The target was a Sel1 repeat-containing protein from Bradyrhizobium.

Target sequence: MRAQIGLAFMTLKGRGLPESPTEAARLFQSAATHDDPIALYNIGLFRFSGKGVAKDLDRAETALRKAARKDYLPAIQALAEFYSSGADAEPDLREAAIWYEKAAEPGDVQAQFFVGRFYATGVGVSPNIRHAAKWFERAAENGHATAAFNVAIFYLNGSGVQRNLEAAIKWFRTCLRWRHQRRTGATRKALFDRR

Starting minibinder sequence: MFKEIDETIRKFFGSDEFIEKLKKYGEPNEPINTLYKLVKAAKEEGKSEELSSIFKDEPSYIDALVEMFEESEEEQKQ

Backbone model:
């Protein structure tokens, strides 16, 4: 499995092998027959785009769903985006919301923010400002500054939560602090840049 | 209504700087309205010093406020 997946990536990028999207797709498909979630995800994307294989949205969806059943977060995210954009078809915002929520549960911070927006606006779900507040607060706790700003506004107005100015001020301070203090990465930037 | 908003913010911060910087975003101006609501609530609930401590700790806090409204607006378009 890992060797076939490694070879698939090498031939996809032309690293040590001639570049061949068709051969990469074949290798991913072979590994996918053993339910490897990385292989399922990649062959799903190839069938979604038509790279290396004929475009086939039904098979792309099937492969992505198999990978998602193994809790492979990239596949869950791809399904959410697939239904949100509609690809070559109409968007399915109800399905998009379901898959964004599945990505949000294990801690995908951007998905948590999107689910909060879906409940706040009623996109893909029945509007529920209480659920929106909960999801924005989770995203904020995980470092999403815009979500923290939205939570501060919710506490200021009593939207989806009991009005609480002290909580609003605390969340407002938190999002400002994140905007101003992220520059502590001067040392971390040096470590990151050592690559 | 706008005069009261401006005057309340001006009194709280002791300067026109924040109002002038925010007015370039035109109408409706969510950053000004939010700041007014925060200031008014803080005065009513005895939290003025707690609120003002946020703004005195960082010289560019008004720019951060604008950026957060801009970021929120951009993410709603996606």
């Amino acid at each position: 499995m890992r060797a076939q997946i490694g070879l698939a990536f090498m031939t996809l990028k032309g690293r040590g092998l001639p570049e061949s999207p068709t051969e990469a797709a074949r290798l991913f498909q072979s590994a996918a027959t053993h339910d490897d979630p990385i292989a399922l995800y990649n062959i799903g994307l190839f069938r979604f785009s038509g790279k290396g294989v004929a475009k086939d949205l039904d098979r792309a969806e099937t492969a992505l769903r198999k990978a998602a059943r193994k809790d492979y977060l990239p596949a869950i995210q791809a399904l959410a985006e697939f239904y949100s954009s509609g690809a070559d078809a109409e968007p399915d915002l109800r399905e998009a919301a379901i898959w964004y929520e599945k990505a949000a549960e294990p801690g995908d911070v951007q998905a948590q923010f999107f689910v909060g927006r879906f409940y706040a606006t009623g996109v893909g779900v029945s509007p529920n400002i209480r659920h929106a507040a909960k999801w924005f607060e989770r995203a904020a706790e995980n470092g999403h500054a815009t979500a923290a700003f939205n939570v501060a506004i919710f506490y200021l107005n009593g939207s989806g939560v009991q009005r609480n100015l002290e909580a609003a001020i605390k969340w407002f301070r938190t999002c400002l602090r994140w905007r101003h203090q992220r520059r502590t990465g001067a040392t971390r930037k040096a470590l990151f840049d050592r690559r | 209504m706008f005069k009261e908003i401006d005057e309340t913010i001006r009194k709280f911060f002791g300067s026109d700087e924040f109002i002038e910087k925010l007015k370039k975003y035109g109408e409706p101006n969510e950053p000004i309205n939010t700041l007014y609501k925060l200031v008014k609530a803080a005065k009513e609930e005895g939290k003025s010093e707690e609120l003002s401590s946020i703004f005195k700790d960082e010289p560019s806090y008004i720019d951060a406020l604008v950026e957060m409204f801009e970021e929120s607006e951009e993410e709603q378009k996606q």

All structures and outcomes here come from prediction rather than measurement.

Versus the starting design, our first baseline, the binder change L35F was predicted to bind worse. L35, in helix 3, had no steady contact with the target, and with phenylalanine there the binder could not be placed reliably. The contacts did not explain the loss, and the baseline stayed.

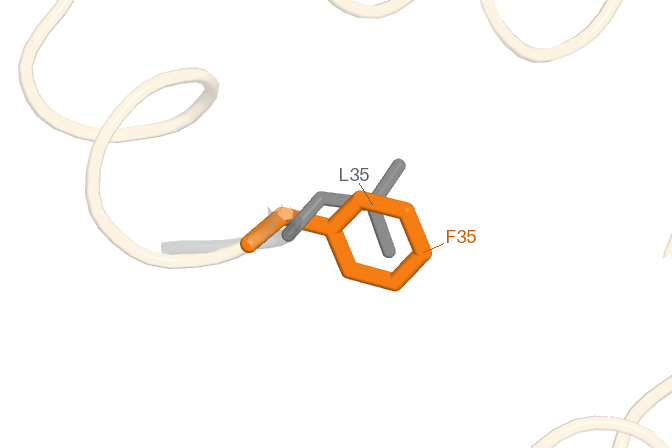
L35F, with the old side chain gray and the new one orange; target residues, blue in other close-ups, are too distant to be drawn. These views use one predicted model apiece and draw its polar contacts as dashes; a bond that most other predictions lack is treated as absent in the text.

For E58N+A64D+Q76E, the predicted outcome was a large gain of affinity. In helix 5, A64 had simply rested against the target's R179. D64 kept that contact and added a hydrogen bond to H180 and a salt bridge to R183, plausibly because a carboxylate suits this basic patch. In the binder's loop, N58 gave up a contact with target H180, while E76 in helix 5 touched nothing steadily. Binder E50 also gained a backbone hydrogen bond to target R173. No single change could take the credit, and all three entered the baseline.

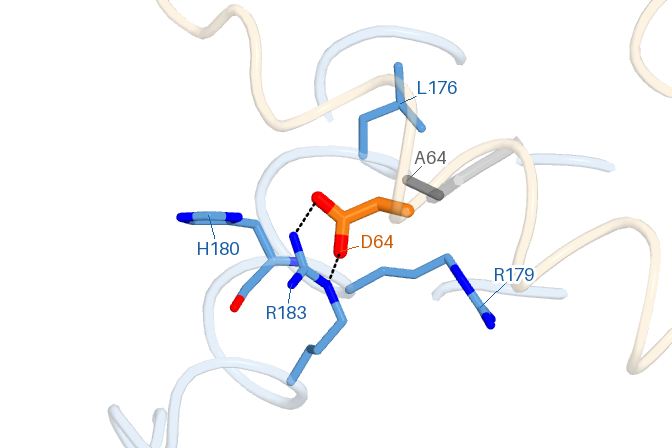
A64D, with target residues L176, R179, H180 and R183.

A41S+E45W+S53H was expected to strongly disfavor complex formation. In helix 3, A41 and E45 had both leaned on the target's L165, and E45 had paired with its R163. S53, in helix 4, had only grazed target R173. The variant had no dependable pose, so losing the salt bridge and crowding the leucine were only possible causes. It was dropped.

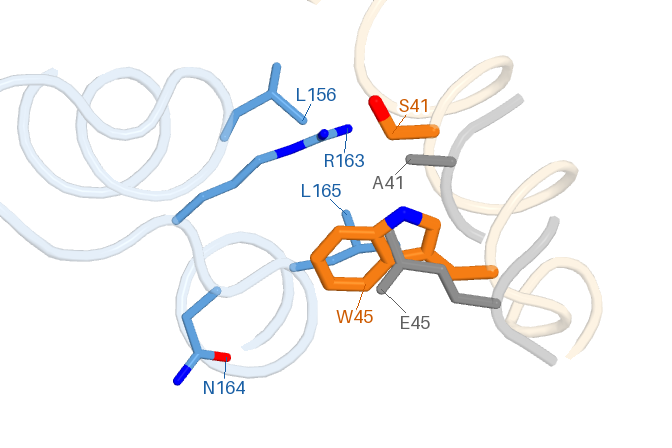
E45W and A41S, near target residues L156, R163 and L165.

Set against the baseline, I54Y+D64L was far inferior in predicted binding. I54, in helix 4, had lain along the target's R173, and tyrosine may have been too bulky there. Leucine at binder position 64 could not reproduce the aspartate's polar bonds to target H180 and R183. No reliable complex emerged, and neither change was kept.

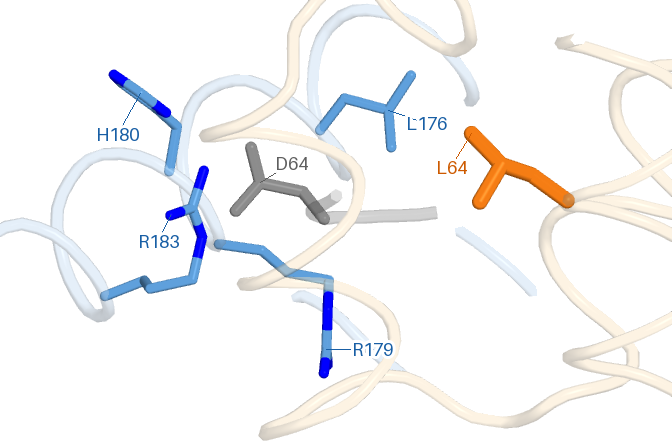
D64L, laid onto the baseline's pose, with target residues L176, R179, H180 and R183.

Versus the baseline, I54Q alone was predicted to bind far worse. The binder lost its well-defined placement, and here one position was responsible. An arginine such as the target's R173 has a hydrocarbon stem below its charged tip, which isoleucine probably covered better than a polar, flexible glutamine could. I54 stayed.

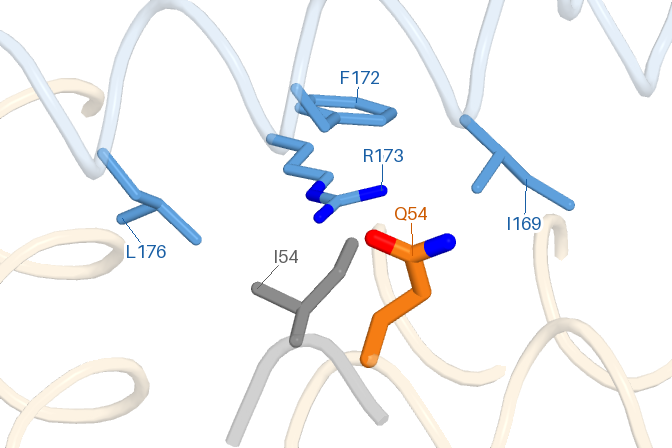
I54Q, with target residues I169, F172, R173 and L176.

For K47Y+D64E, the prediction was a large loss of affinity. K47, in helix 4, had touched the target's L165. Glutamate at binder position 64 preserved the charge but lengthened the side chain by one carbon. Either that extra reach or the tyrosine ring may have fitted poorly, but there was no trustworthy pose to consult. The baseline stood.

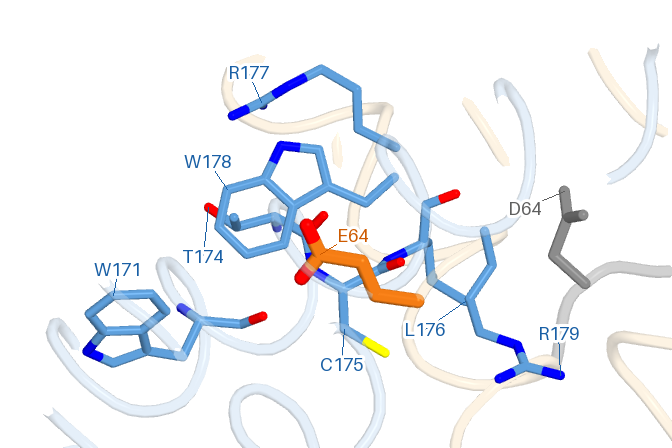
D64E, laid onto the baseline's pose, with target residues including C175, L176, R177 and R179.

A41E+K47L+M68Y was expected to leave complex formation about unaffected. Binder E41 added a salt bridge to the target's R163, and L47 extended its reach from target L165 to E166 and I169. In helix 5, Y68 kept methionine's contacts with target F149 and R179 but lost C175. Elsewhere, binder I54 reached target F172, and binder D57 paired with target R173 as E50 lost its hydrogen bond there. New contacts brought no net benefit, and the changes were left behind.

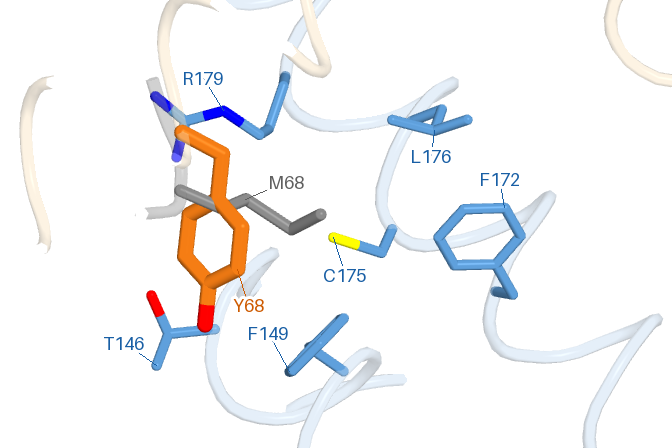
M68Y, with target residues including F149, F172, C175 and R179.

When Y61M+D63Y+D64A was set against the baseline, its modelled binding was far inferior. All three changes lay in helix 5. Y61 had spanned the target's L176, R177 and H180, whereas methionine reached only L176. Binder A64 lost the bonds to target H180 and R183, and Y63 lost the aspartate's faint touch on R183. Binder E75 gained a backbone hydrogen bond to target R117, which apparently could not offset the thinner coverage around H180. The variant was discarded.

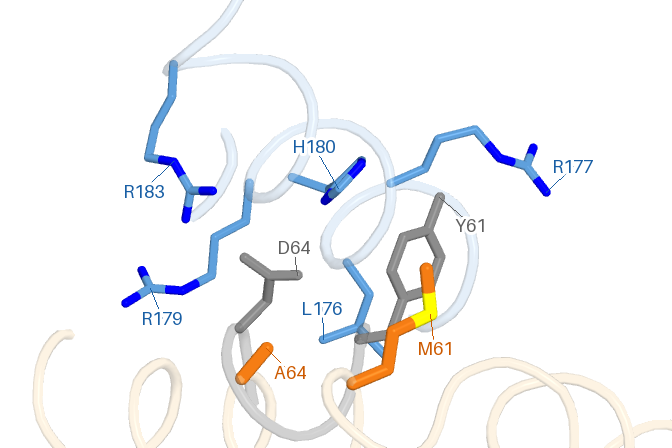
D64A and Y61M, with target residues L176, R177, R179, H180 and R183.

Versus the baseline, F55W+D64S was predicted to bind worse. F55, in helix 4, had nestled against the target's F172 and L176. Tryptophan made no lasting contact, perhaps because its larger ring did not fit, and binder S64 merely brushed target L176 and R179. New contacts from binder E67 to target R183 and from binder E75 to target F113 did not make up the difference, so the baseline held.

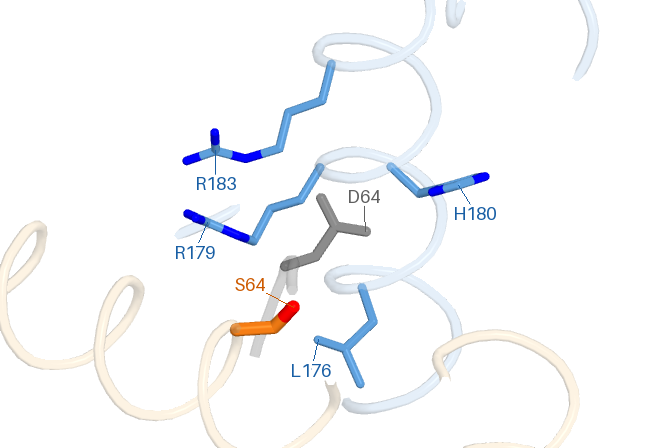
D64S, with target residues L176, R179, H180 and R183.

For L51W+I54E, the computed outcome was a large loss of affinity. In helix 4, L51 had sat against the target's F172 and I54 against its R173. The variant found no convincing pose and was set aside. A glutamate near an arginine might look attractive, but adding bulk and charge together probably disrupted close hydrophobic packing.

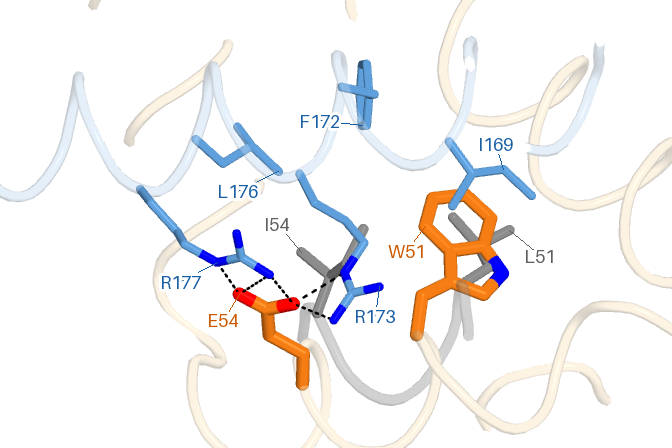
L51W and I54E, with target residues including I169, F172, R173 and L176.

I54V+F55Q was predicted to strongly disfavor complex formation. Valine trimmed the side chain facing the target's R173, and glutamine removed the ring that had covered its F172 and L176. Lost nonpolar surface was a reasonable explanation, although the complex was too uncertain to confirm it. Neither change went forward.

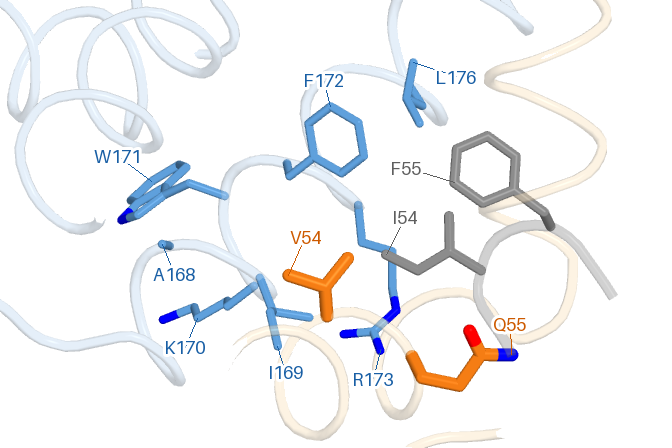
I54V and F55Q, laid onto the baseline's pose, with target residues including I169, F172, R173 and L176.

Set against the baseline, L51E was far inferior in computed binding. Leucine had given the target's F172 a nonpolar partner, and with glutamate the binder had no clear placement. Burying a charge against that ring would presumably cost its hydration and return little. L51 was retained.

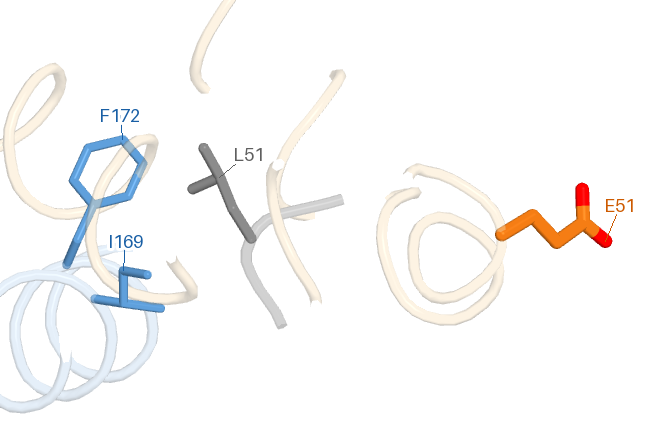
L51E, laid onto the baseline's pose, with target residues I169 and F172.

Versus the baseline, T34N+L35F was predicted to bind better. In helix 3, N34 kept threonine's contact with the target's F149 and added I153. Binder F35 settled against target F172, which leucine had only skimmed, suggesting useful aromatic packing. Binder I54 also reached that ring, while E50 lost its hydrogen bond to target R173. L35F alone had hurt the starting design, so its effect seemed to depend on N34, on the three changes adopted earlier, or on both. The pair joined the baseline.

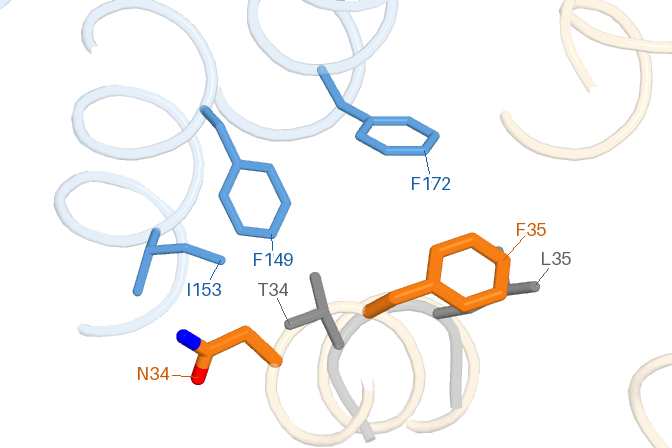
T34N and L35F, with target residues F149, I153 and F172.

For A41L+E45V, the predicted outcome was a large loss of affinity. The salt bridge to the target's R163 disappeared, and both new side chains made only glancing contact with its L165. Binder N34 and K47 also lost their hold on target F149 and L165 respectively, and binder D64 lost a backbone hydrogen bond to target R179. Such scattered losses suggested that the whole binder had shifted. The baseline remained.

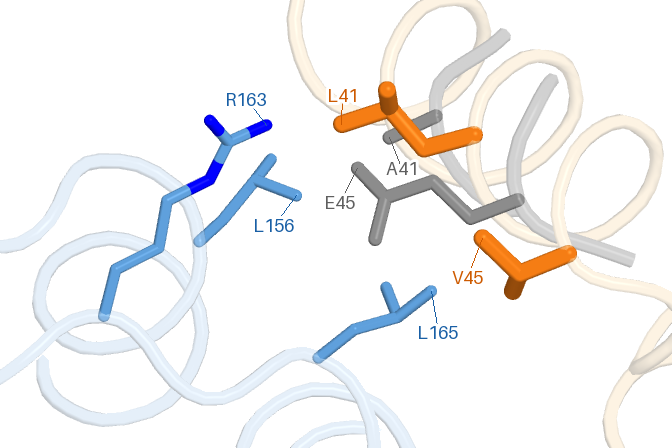
A41L and E45V, with target residues L156, R163 and L165.

K37N+D64G+E71L was expected to leave complex formation essentially unaffected. In helix 3, N37 grazed the target's L156, as lysine had. In helix 5, G64 gave up the bonds to target R179, H180 and R183, and L71 lost salt bridges to target R179 and R182. A new hydrogen bond from binder S60 to target H180 may have compensated in part, but the contacts did not really explain the tie. D64 was evidently dispensable in this combination. The changes were not adopted.

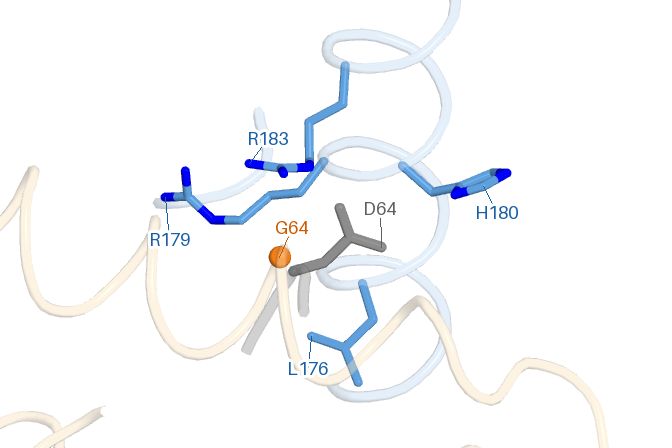
D64G, with target residues L176, R179, H180 and R183.

Set against the baseline, P31D was superior in predicted binding. In helix 3, proline had scarcely reached the target's F149, whereas aspartate lay against it. A carboxylate is not an obvious partner for phenylalanine, so the benefit may have come from replacing a rigid proline and letting the helix sit closer. D31 entered the baseline.

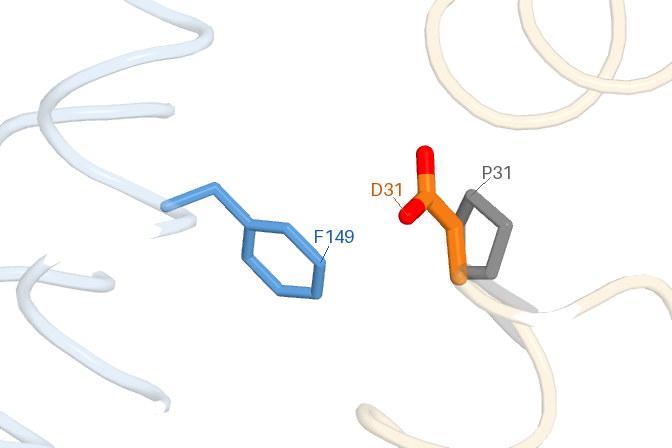
P31D, with target residue F149.

Versus that baseline, E71Y was predicted to bind about equally well. E71 had formed a salt bridge with the target's R179, and tyrosine made no steady contact. The bridge was probably redundant, since binder E67 paired with the same arginine. The change was not kept.

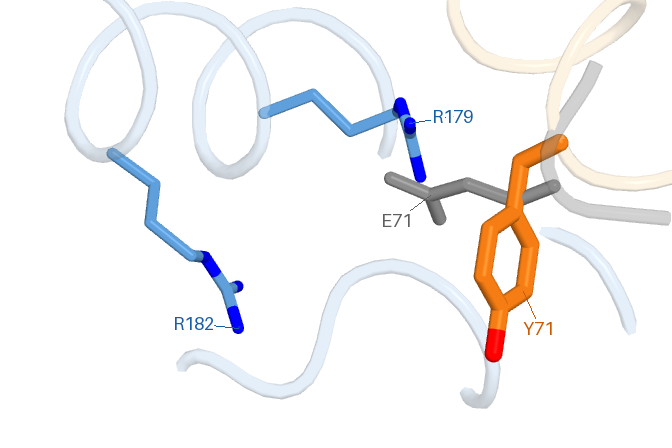
E71Y, with target residues R179 and R182.

The best design overall therefore carried P31D+T34N+L35F+E58N+A64D+Q76E. It was predicted to bind far better than the start, with a confidently modelled interface.

Final sequence: MFKEIDETIRKFFGSDEFIEKLKKYGEPNEDINNFYKLVKAAKEEGKSEELSSIFKDNPSYIDDLVEMFEESEEEEKQ

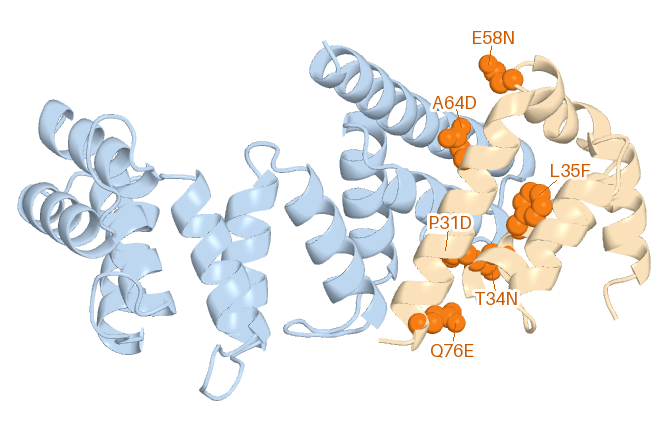
The final complex, with the target pale blue, the binder pale orange and the side chains that differ from the start as orange spheres.

So what did this target want from a binder? The predictions favored, above all, well-fitted nonpolar side chains over its I169, F172 and L176, supplied by binder L38, L51, I54, F55 and L65, and by F35 in the company of N34. Binder D31, N34 and M68 surrounded the target's F149. At one edge, a small A41 and an acidic E45 suited the target's L165 and R163. At the other, binder Y61 laid a ring across target L176, R177 and H180, while acidic D64 and E67 met the target's R183 and R179. D64 belonged to the only large gain, though one combination did without it, and binder position 71 tolerated losing its charge.

The predictions argued against charge at binder position 51 and a polar side chain at 54, each tested alone. They also disfavored combinations that enlarged 51 or 54, replaced F55 or Y61, or traded E45 for a hydrophobic residue. Shape and context appeared to matter more than simply adding contacts.